The target is an ArnR1-like winged helix-turn-helix domain-containing protein from Nitrososphaeria, possibly a single domain of it: MDKRNRFEIVADILTVLEREGAMYKTQIANKCNLDTRMLGRYIDMLLDARLITHDPDQPRAFIITDEGRRYLILYRRIKQMLSDYEFNLH

The starting binder is a 126-residue nanobody: QVQLQESGGGLVQAGGSLRLSCAASGNILRIAVMGWYRQAPGKERELVASITFDGRTGYADSVKGRFTISRDNAKNTVYLQMNSLKPEDTAVYYCAALTFEGVLSGRPRSDAYDYWGQGTQVTVSS

Modelled complex:
Amino acid sequence: MDKRNRFEIVADILTVLEREGAMYKTQIANKCNLDTRMLGRYIDMLLDARLITHDPDQPRAFIITDEGRRYLILYRRIKQMLSDYEFNLH
Amino acid sequence: QVQLQESGGGLVQAGGSLRLSCAASGNILRIAVMGWYRQAPGKERELVASITFDGRTGYADSVKGRFTISRDNAKNTVYLQMNSLKPEDTAVYYCAALTFEGVLSGRPRSDAYDYWGQGTQVTVSS
Repeated sequence: MDKRNRFEIVADILTVLEREGAMYKTQIANKCNLDTRMLGRYIDMLLDARLITHDPDQPRAFIITDEGRRYLILYRRIKQMLSDYEFNLH
Repeated sequence: QVQLQESGGGLVQAGGSLRLSCAASGNILRIAVMGWYRQAPGKERELVASITFDGRTGYADSVKGRFTISRDNAKNTVYLQMNSLKPEDTAVYYCAALTFEGVLSGRPRSDAYDYWGQGTQVTVSS
């Protein structure tokens, strides 16, 4: 059973694309330990949010966008900030 | 953006229960915190409960032990279970969302949510 929440899965997918460049859906599924149905849902979400796009040279492959790279930076900072403090402390 | 739609409000007798729902849609991957605020007539809007993207919860002292916030990630929906309701819980309840950018901006979390629902009325009769 996959114990990752959706935000961890999104970050995993974007990290793989940032590191590896353009990848096909099956390659992403393997690297991120996702079944095909789950991955399809995440790809749709990431395309809608413009965090990934189709590679212009390989239209069936996906690449991370500049927005996706910025998302990773924000995600990592927020995760660290929340890890360092109790959220409900003001 | 992000759209938030509340439901579940209504009239209930003191001691009763209600469950509020807030469905989120749009660019939800940037939402760091979802929360419930309430505003009674003539009073300032106040934070009731919050839940972070990684599942941490927080509550106002006035509702601790009576209210529970939860989230269904598959439905992108946040719930507020309100038990042991009192007349002083009467208010318009608003769902709100704070983005990753909003958290990092340094604004006070209690007042500075980026997106708001239209509100749902909760009325508790004595």

The site is a largely hydrophobic helical face that includes the target's Phe7, Met45, Tyr71, Leu74, Tyr75, Ile78 and Leu82. Its Arg6 and Arg77 add positive charge, and a neighbouring loop carries Phe87, Leu89 and His90. Residues are numbered sequentially along each chain, without an antibody numbering scheme, and every substitution is in the binder. All structures and outcomes here are computed, and binding has not been measured.

## Trial 1: positions 53 and 107

Should F53S+R107L be made, predicted recognition of the target deteriorates sharply. The binder's Phe53, in CDR2, sits among the target's Phe7, Tyr75, Ile78, Lys79 and Leu82, while Arg107 in CDR3 has no lasting contact. The variant cannot be placed reliably. Losing the ring is the likelier cause, since serine cannot fill that space, but the two changes are not separated.

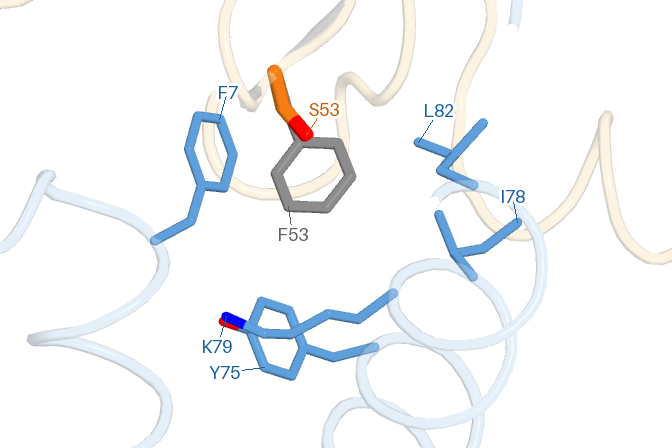
F53S is laid onto the earlier pose near the target's Phe7, Tyr75, Ile78, Lys79 and Leu82, with the old side chain gray, the new one orange and target residues blue. Each close-up shows one of several predicted models, with close polar atoms joined by dashes; only those that persist from model to model count as bonds in the text.

## Trial 2: position 109

If the binder is edited by R109V, it is predicted to bind more strongly. Its CDR3 Arg109 lies against the target's Phe87 and His90, hydrogen bonding to His90 and the Leu89 backbone. Valine gives up those bonds and rests on Phe87 and Leu89, so compact nonpolar contact seems an adequate replacement here. R109V is carried forward.

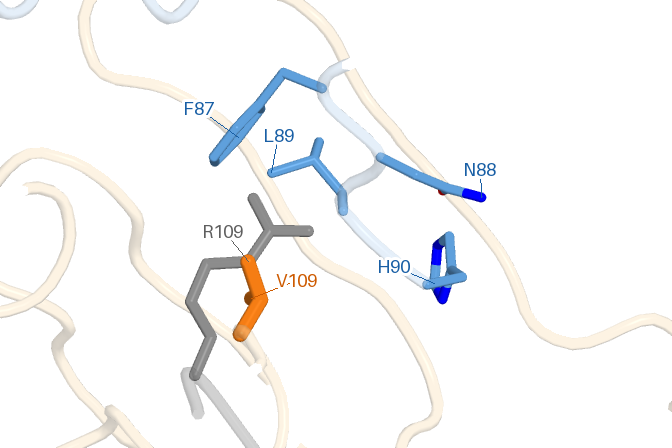
R109V is shown beside the target's Phe87, Asn88, Leu89 and His90.

## Trial 3: positions 103 and 104

With V103T+L104D in place, modelled binding is far weaker than for the best design so far. Both CDR3 residues cover the target's Ile78 and Met81, with Val103 also reaching Phe87 and Leu104 reaching Arg77. No dependable pose remains. Making both polar probably removes too much hydrophobic cover in this design.

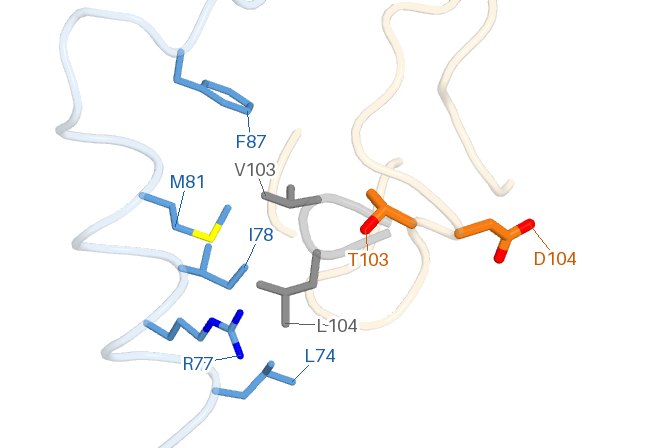
V103T+L104D is overlaid on the earlier pose, with the target's Arg77, Ile78, Met81 and Phe87.

## Trial 4: positions 29, 53, 101 and 104

The model suggests that L29I+F53Y+E101L+L104M leaves affinity much lower than before. Three sites are well engaged: the binder's Leu29 with the target's Met45 and Tyr71, Phe53 with the pocket around Tyr75, and Leu104 with Arg77, Ile78 and Met81. The binder's Glu101 only grazes the target's Leu74. The variant has no trustworthy pose, and none of the four changes can be singled out.

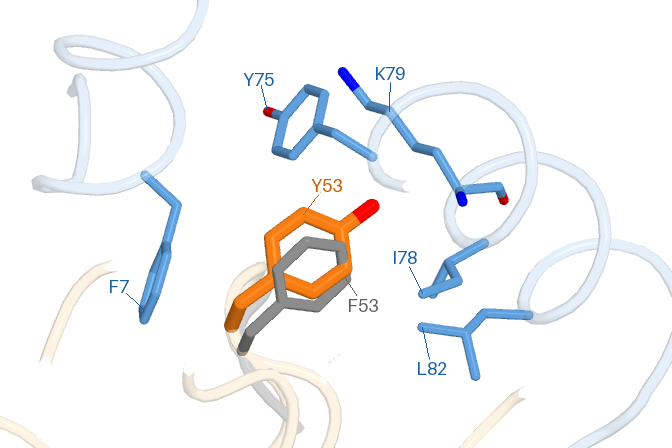
F53Y is shown among the target's Phe7, Tyr75, Ile78, Lys79 and Leu82.

## Trial 5: position 29

Should L29I be made alone, recognition is expected to deteriorate. In CDR1, isoleucine keeps leucine's contacts with the target's Met45 and Tyr71, including a backbone hydrogen bond to Tyr71, and adds Val10. The binder's Arg56 also picks up the target's Ser83. These gains do not explain the decline, and Leu29 stays.

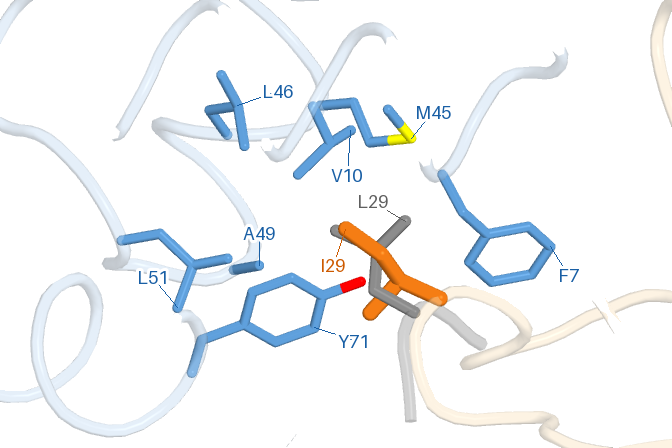
L29I is shown with the target's Val10, Met45, Leu51 and Tyr71.

## Trial 6: positions 58 and 100

If the binder is edited by G58Y+F100Y, it is predicted to bind far less strongly. Its Gly58 in CDR2 just brushes the target's Leu89, while Phe100 in CDR3 nestles against Tyr71, Leu74, Tyr75 and Ile78. The variant's position is uncertain. A ring replacing glycine could crowd the interface, or the new hydroxyl at 100 could be buried without a partner.

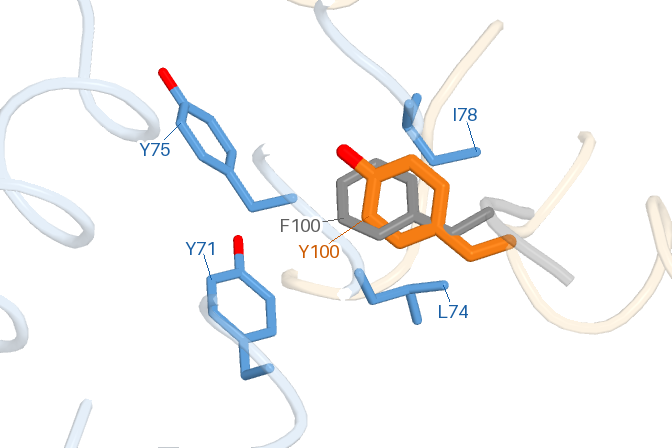
F100Y is laid onto the earlier pose beside the target's Tyr71, Leu74, Tyr75 and Ile78.

## Trial 7: positions 28, 29, 33 and 53

With I28M+L29I+V33I+F53W in place, computed binding is stronger than for the best design so far. The binder's Trp53 meets the same pocket residues as phenylalanine with a larger ring, though the backbone hydrogen bond to the target's Asn5 is gone. In CDR1, Ile29 adds the target's Val10 and Leu51, position 33 trades Leu89 for Leu82, and position 28 stays marginal.

New hydrogen bonds link the binder's Asn27 to the target's Asp48 and Met45 backbone, and the binder's Ser50 to the Leu89 backbone. Fuller packing may explain the gain, but no one substitution earns the credit, and L29I alone was unfavorable. All four are kept.

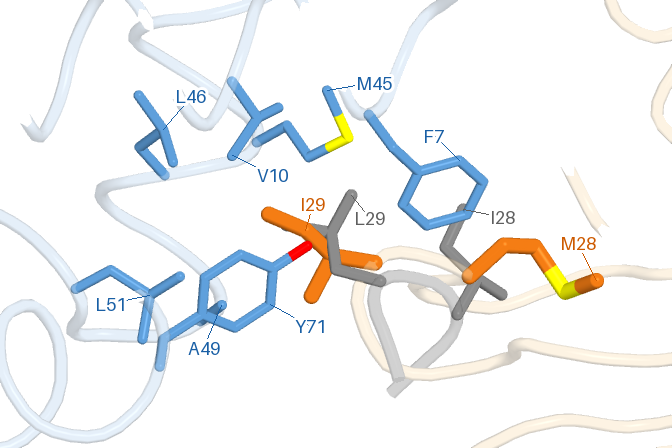
L29I+I28M is shown near the target's Phe7, Val10, Met45, Leu51 and Tyr71.

## Trial 8: positions 53 and 109

The model suggests that W53S+V109R leaves affinity far lower than before. It removes the binder's tryptophan from the pocket between the target's Phe7 and Leu82, and its valine from Phe87 and Leu89. No reliable complex emerges. Since the starting design accommodates Arg109, suspicion again falls mainly on Ser53.

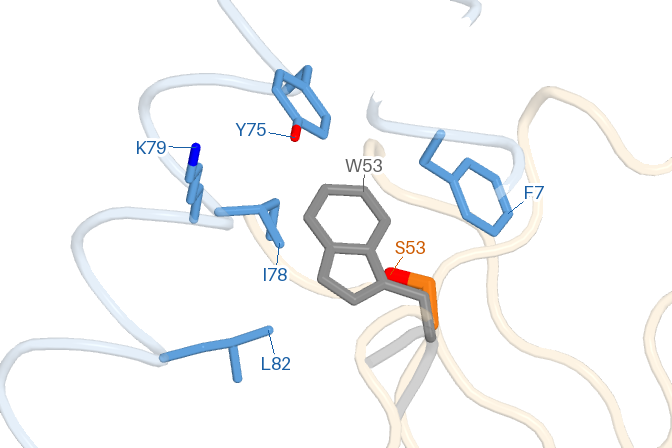
W53S is shown with the target's Phe7, Tyr75, Ile78, Lys79 and Leu82.

## Trial 9: position 104

Should L104D be made alone, predicted recognition deteriorates greatly. The binder's Leu104 now lies on the target's Leu74 and Ile78, and the aspartate variant finds no convincing pose. Although the target's Arg77 is nearby, this design apparently cannot afford to exchange nonpolar contact for a charge.

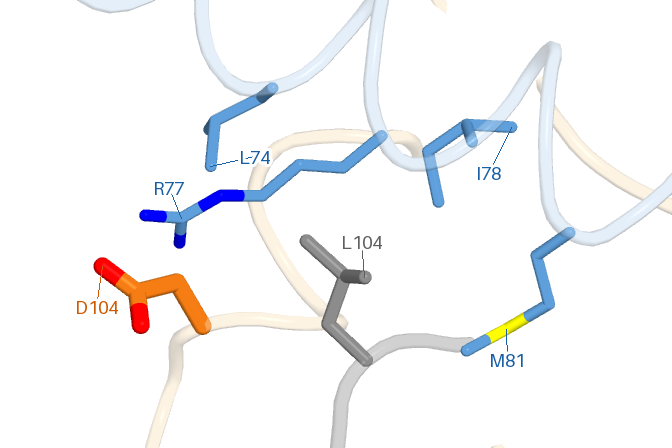
L104D is overlaid on the earlier pose near the target's Leu74, Arg77, Ile78 and Met81.

## Trial 10: positions 103 and 109

If the binder is edited by V103L+V109R, it is expected to bind more strongly. Its Leu103 keeps the target's Ile78 and Met81 but leaves Phe87. The restored Arg109 trades valine's packing for hydrogen bonds to the backbone of the target's Asn88 and Leu89. The binder's Arg30 gains a bond to the target's Ala49 backbone, while its Ser50 and Arg56 lose contacts with the Phe87–Leu89 stretch.

Both substitutions are kept. Because valine beat arginine in trial 2, either Leu103 supplies the gain or the preference at 109 depends on its surroundings.

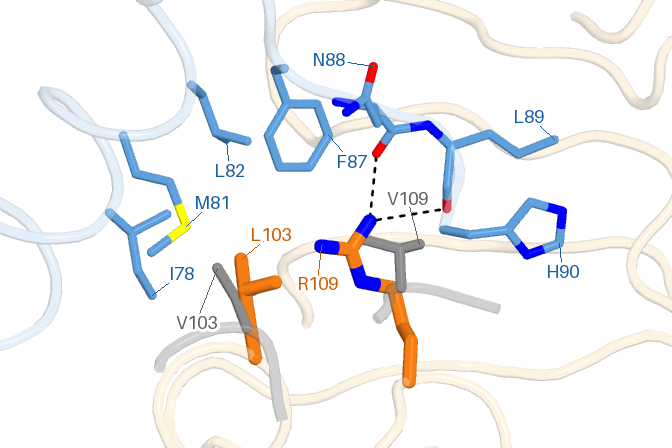
V103L+V109R is shown with the target's Ile78, Met81, Phe87, Asn88 and Leu89.

## Trial 11: position 104

With L104D in place on this newer design, modelled binding is much weaker than for the best design so far. The binder's leucine touches the target's Leu74, Arg77 and Ile78, and its replacement leaves the pose unresolved. Leu103 and Arg109 evidently do not make up for it.

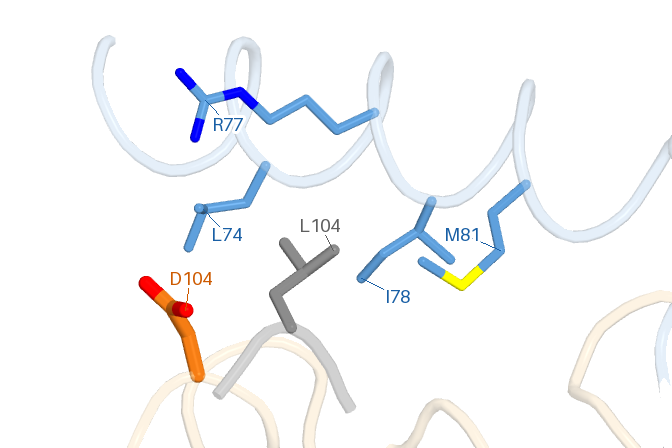
L104D is laid onto the earlier pose beside the target's Leu74, Arg77, Ile78 and Met81.

## Trial 12: positions 52 and 104

The model suggests that T52Y+L104D leaves affinity higher than before. The binder's Tyr52 in CDR2 keeps threonine's contact with the target's Leu82 and adds a hydrogen bond to the Leu89 backbone. Asp104 still touches the target's Leu74 and Ile78 and forms a salt bridge with Arg77. The binder's Trp53 gains a hydrogen bond to the target's Tyr75, while its Phe100, Leu103 and Arg109 lose Tyr71, Met81 and Asn88, respectively.

Only T52Y separates this variant from trial 11, so tyrosine is what makes the aspartate workable, perhaps by steadying a pose in which the salt bridge can form. T52Y is not tested without L104D. Both are carried forward.

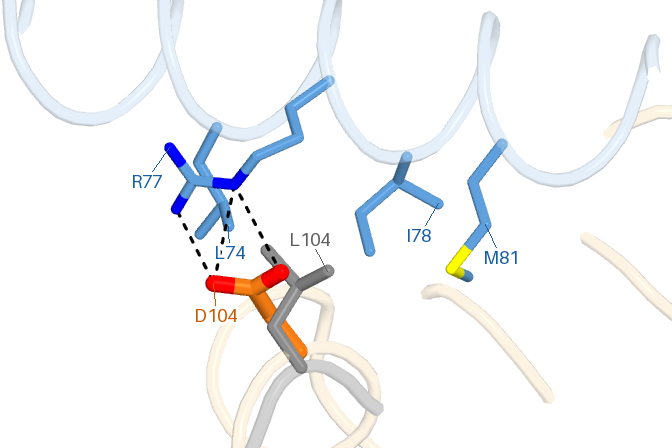
L104D is shown with the target's Leu74, Arg77, Ile78 and Met81.

## Trial 13: positions 54 and 56

Should D54I+R56M be made, recognition is predicted to deteriorate markedly. In CDR2, position 54 goes from skimming the target's Asn5 to resting on Leu82. Met56 keeps Leu82 and exchanges Phe87 for Tyr85, but lacks arginine's hydrogen bond to the Leu82 backbone. The binder's Phe100 regains the target's Tyr71, while Trp53 loses its bond to Tyr75. The added nonpolar contact seems a poor trade for these hydrogen bonds.

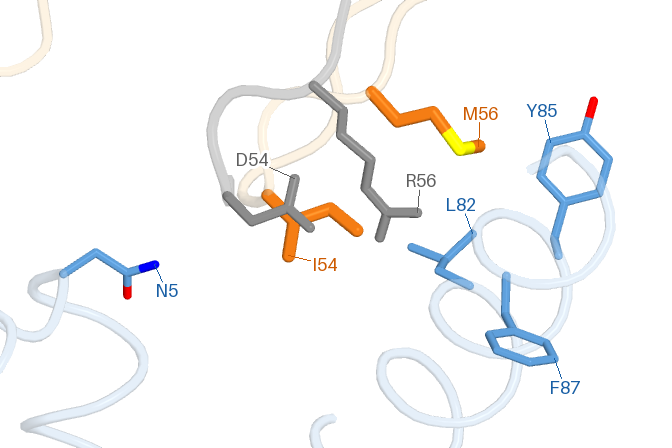
D54I+R56M is shown near the target's Asn5, Leu82, Tyr85 and Phe87.

## Trial 14: positions 104 and 109

If the binder is edited by D104H+R109G, it is expected to bind much less strongly, and its pose becomes unreliable. Histidine removes the negative charge paired with the target's Arg77. The binder's Arg109 by now only brushes the target's Leu89 and His90, so the lost salt bridge is the more obvious suspect, though glycine could also loosen CDR3.

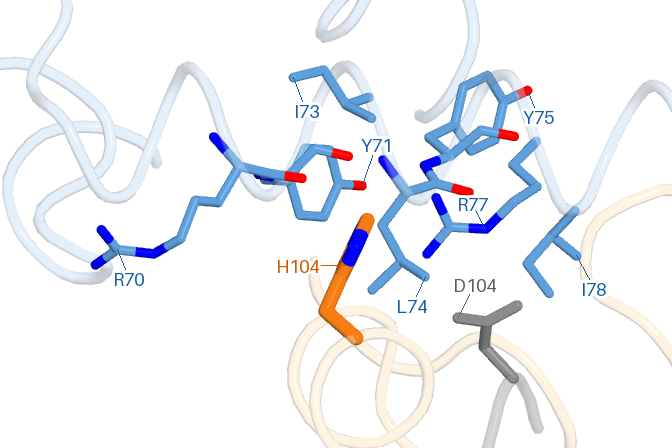
D104H is overlaid on the earlier pose near the target's Leu74, Arg77 and Ile78.

## Trial 15: positions 31 and 52

With I31K+Y52W in place, computed binding is far weaker than for the best design so far, with no settled pose. Lysine puts a charge in CDR1 where Ile31 grazes the target's Phe7. Tryptophan changes the shape against the target's Leu82 and lacks the hydroxyl that probably bonds to the Leu89 backbone. Either could be responsible.

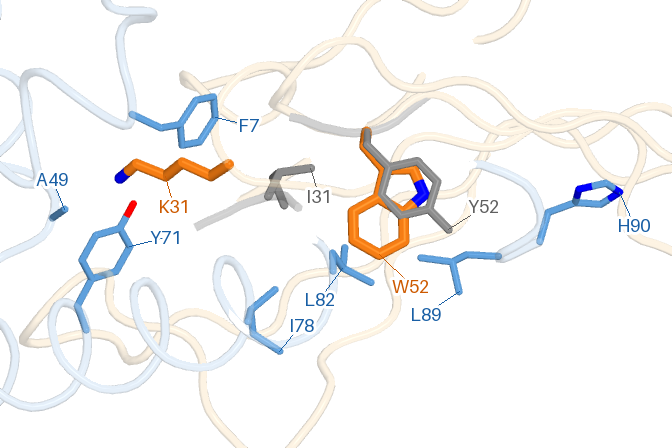
I31K+Y52W is laid onto the earlier pose with the target's Phe7, Leu82, Leu89 and His90.

## Trial 16: positions 103 and 109

The model suggests that L103F+R109D leaves affinity much lower than before, and it cannot place the variant with confidence. Phenylalanine may be too bulky where the binder's Leu103 meets the target's Ile78. Aspartate reverses the charge at 109, near the target's Leu89 and His90, which could also disturb CDR3.

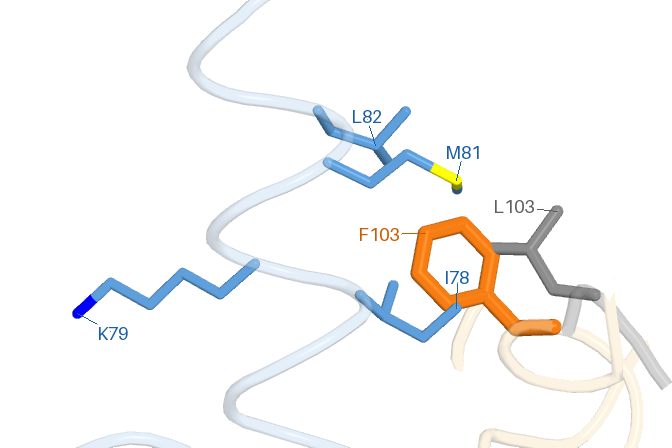
L103F is overlaid on the earlier pose beside the target's Ile78, Lys79, Met81 and Leu82.

## Trial 17: position 104

Should D104T be made, predicted recognition deteriorates sharply. Threonine still touches the target's Leu74 and Ile78 but cannot form the salt bridge with Arg77. The binder's Tyr52 gains the target's Phe87, and its Phe100 trades Leu74 for Tyr71. This single substitution is the clearest sign that the charge matters once Tyr52 is present.

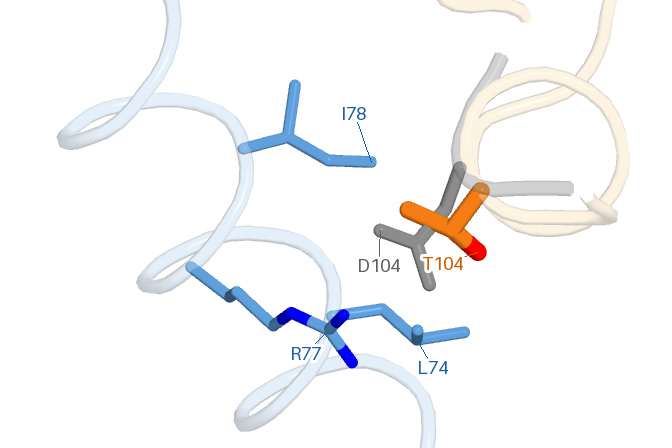
D104T is shown with the target's Leu74, Arg77 and Ile78.

## The resulting design

The best design overall comes from trial 12 and carries I28M+L29I+V33I+T52Y+F53W+V103L+L104D, with position 109 back at arginine. It is predicted to bind far better than the starting nanobody, with a confidently modelled interface.

Its sequence is: QVQLQESGGGLVQAGGSLRLSCAASGNMIRIAIMGWYRQAPGKERELVASIYWDGRTGYADSVKGRFTISRDNAKNTVYLQMNSLKPEDTAVYYCAALTFEGLDSGRPRSDAYDYWGQGTQVTVSS

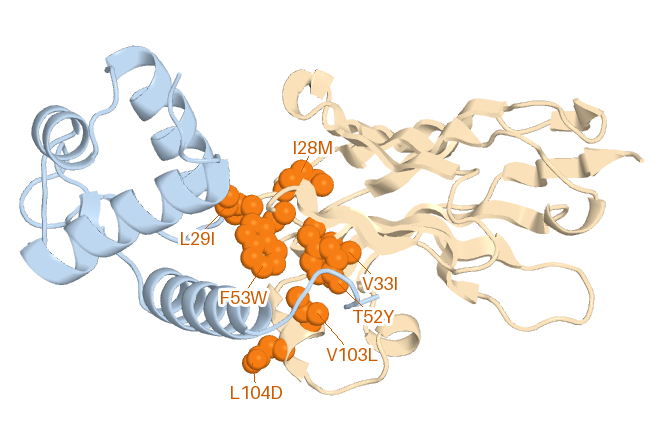
The whole final complex is shown with the target pale blue, the binder pale orange and side chains that differ from the start as orange spheres.

## What this target wants

The predictions favor a hydrophobic core with an aromatic side chain at binder position 53, phenylalanine or tryptophan, among the target's Phe7, Tyr75, Ile78, Lys79 and Leu82. Beside it, the binder's Phe100 covers the target's Leu74, Tyr75 and Ile78, and valine or leucine at 103 rests on Ile78. An aliphatic residue at 29 meets the target's Met45, with isoleucine succeeding only alongside other substitutions.

Around that core, they favor well-placed polar groups. The binder's Tyr52 and Arg56 bond to the target's backbone at Leu89 and Leu82. Its Asn27, Arg30 and framework Asn76 engage the target's Asp48, Glu67 and Arg6, respectively, though these are never varied. Position 104 favors aspartate facing the target's Arg77 when Tyr52 is present, and leucine otherwise. Position 109 can take valine or arginine, depending on context.

The predictions argue most directly against Asp104 without Tyr52, and against giving up the salt bridge once it is established. On weaker evidence from combined substitutions, they also discourage serine at 53, tyrosine at 100, tryptophan at 52, threonine or phenylalanine at 103, and replacing the charged residues at 54 and 56 with nonpolar ones.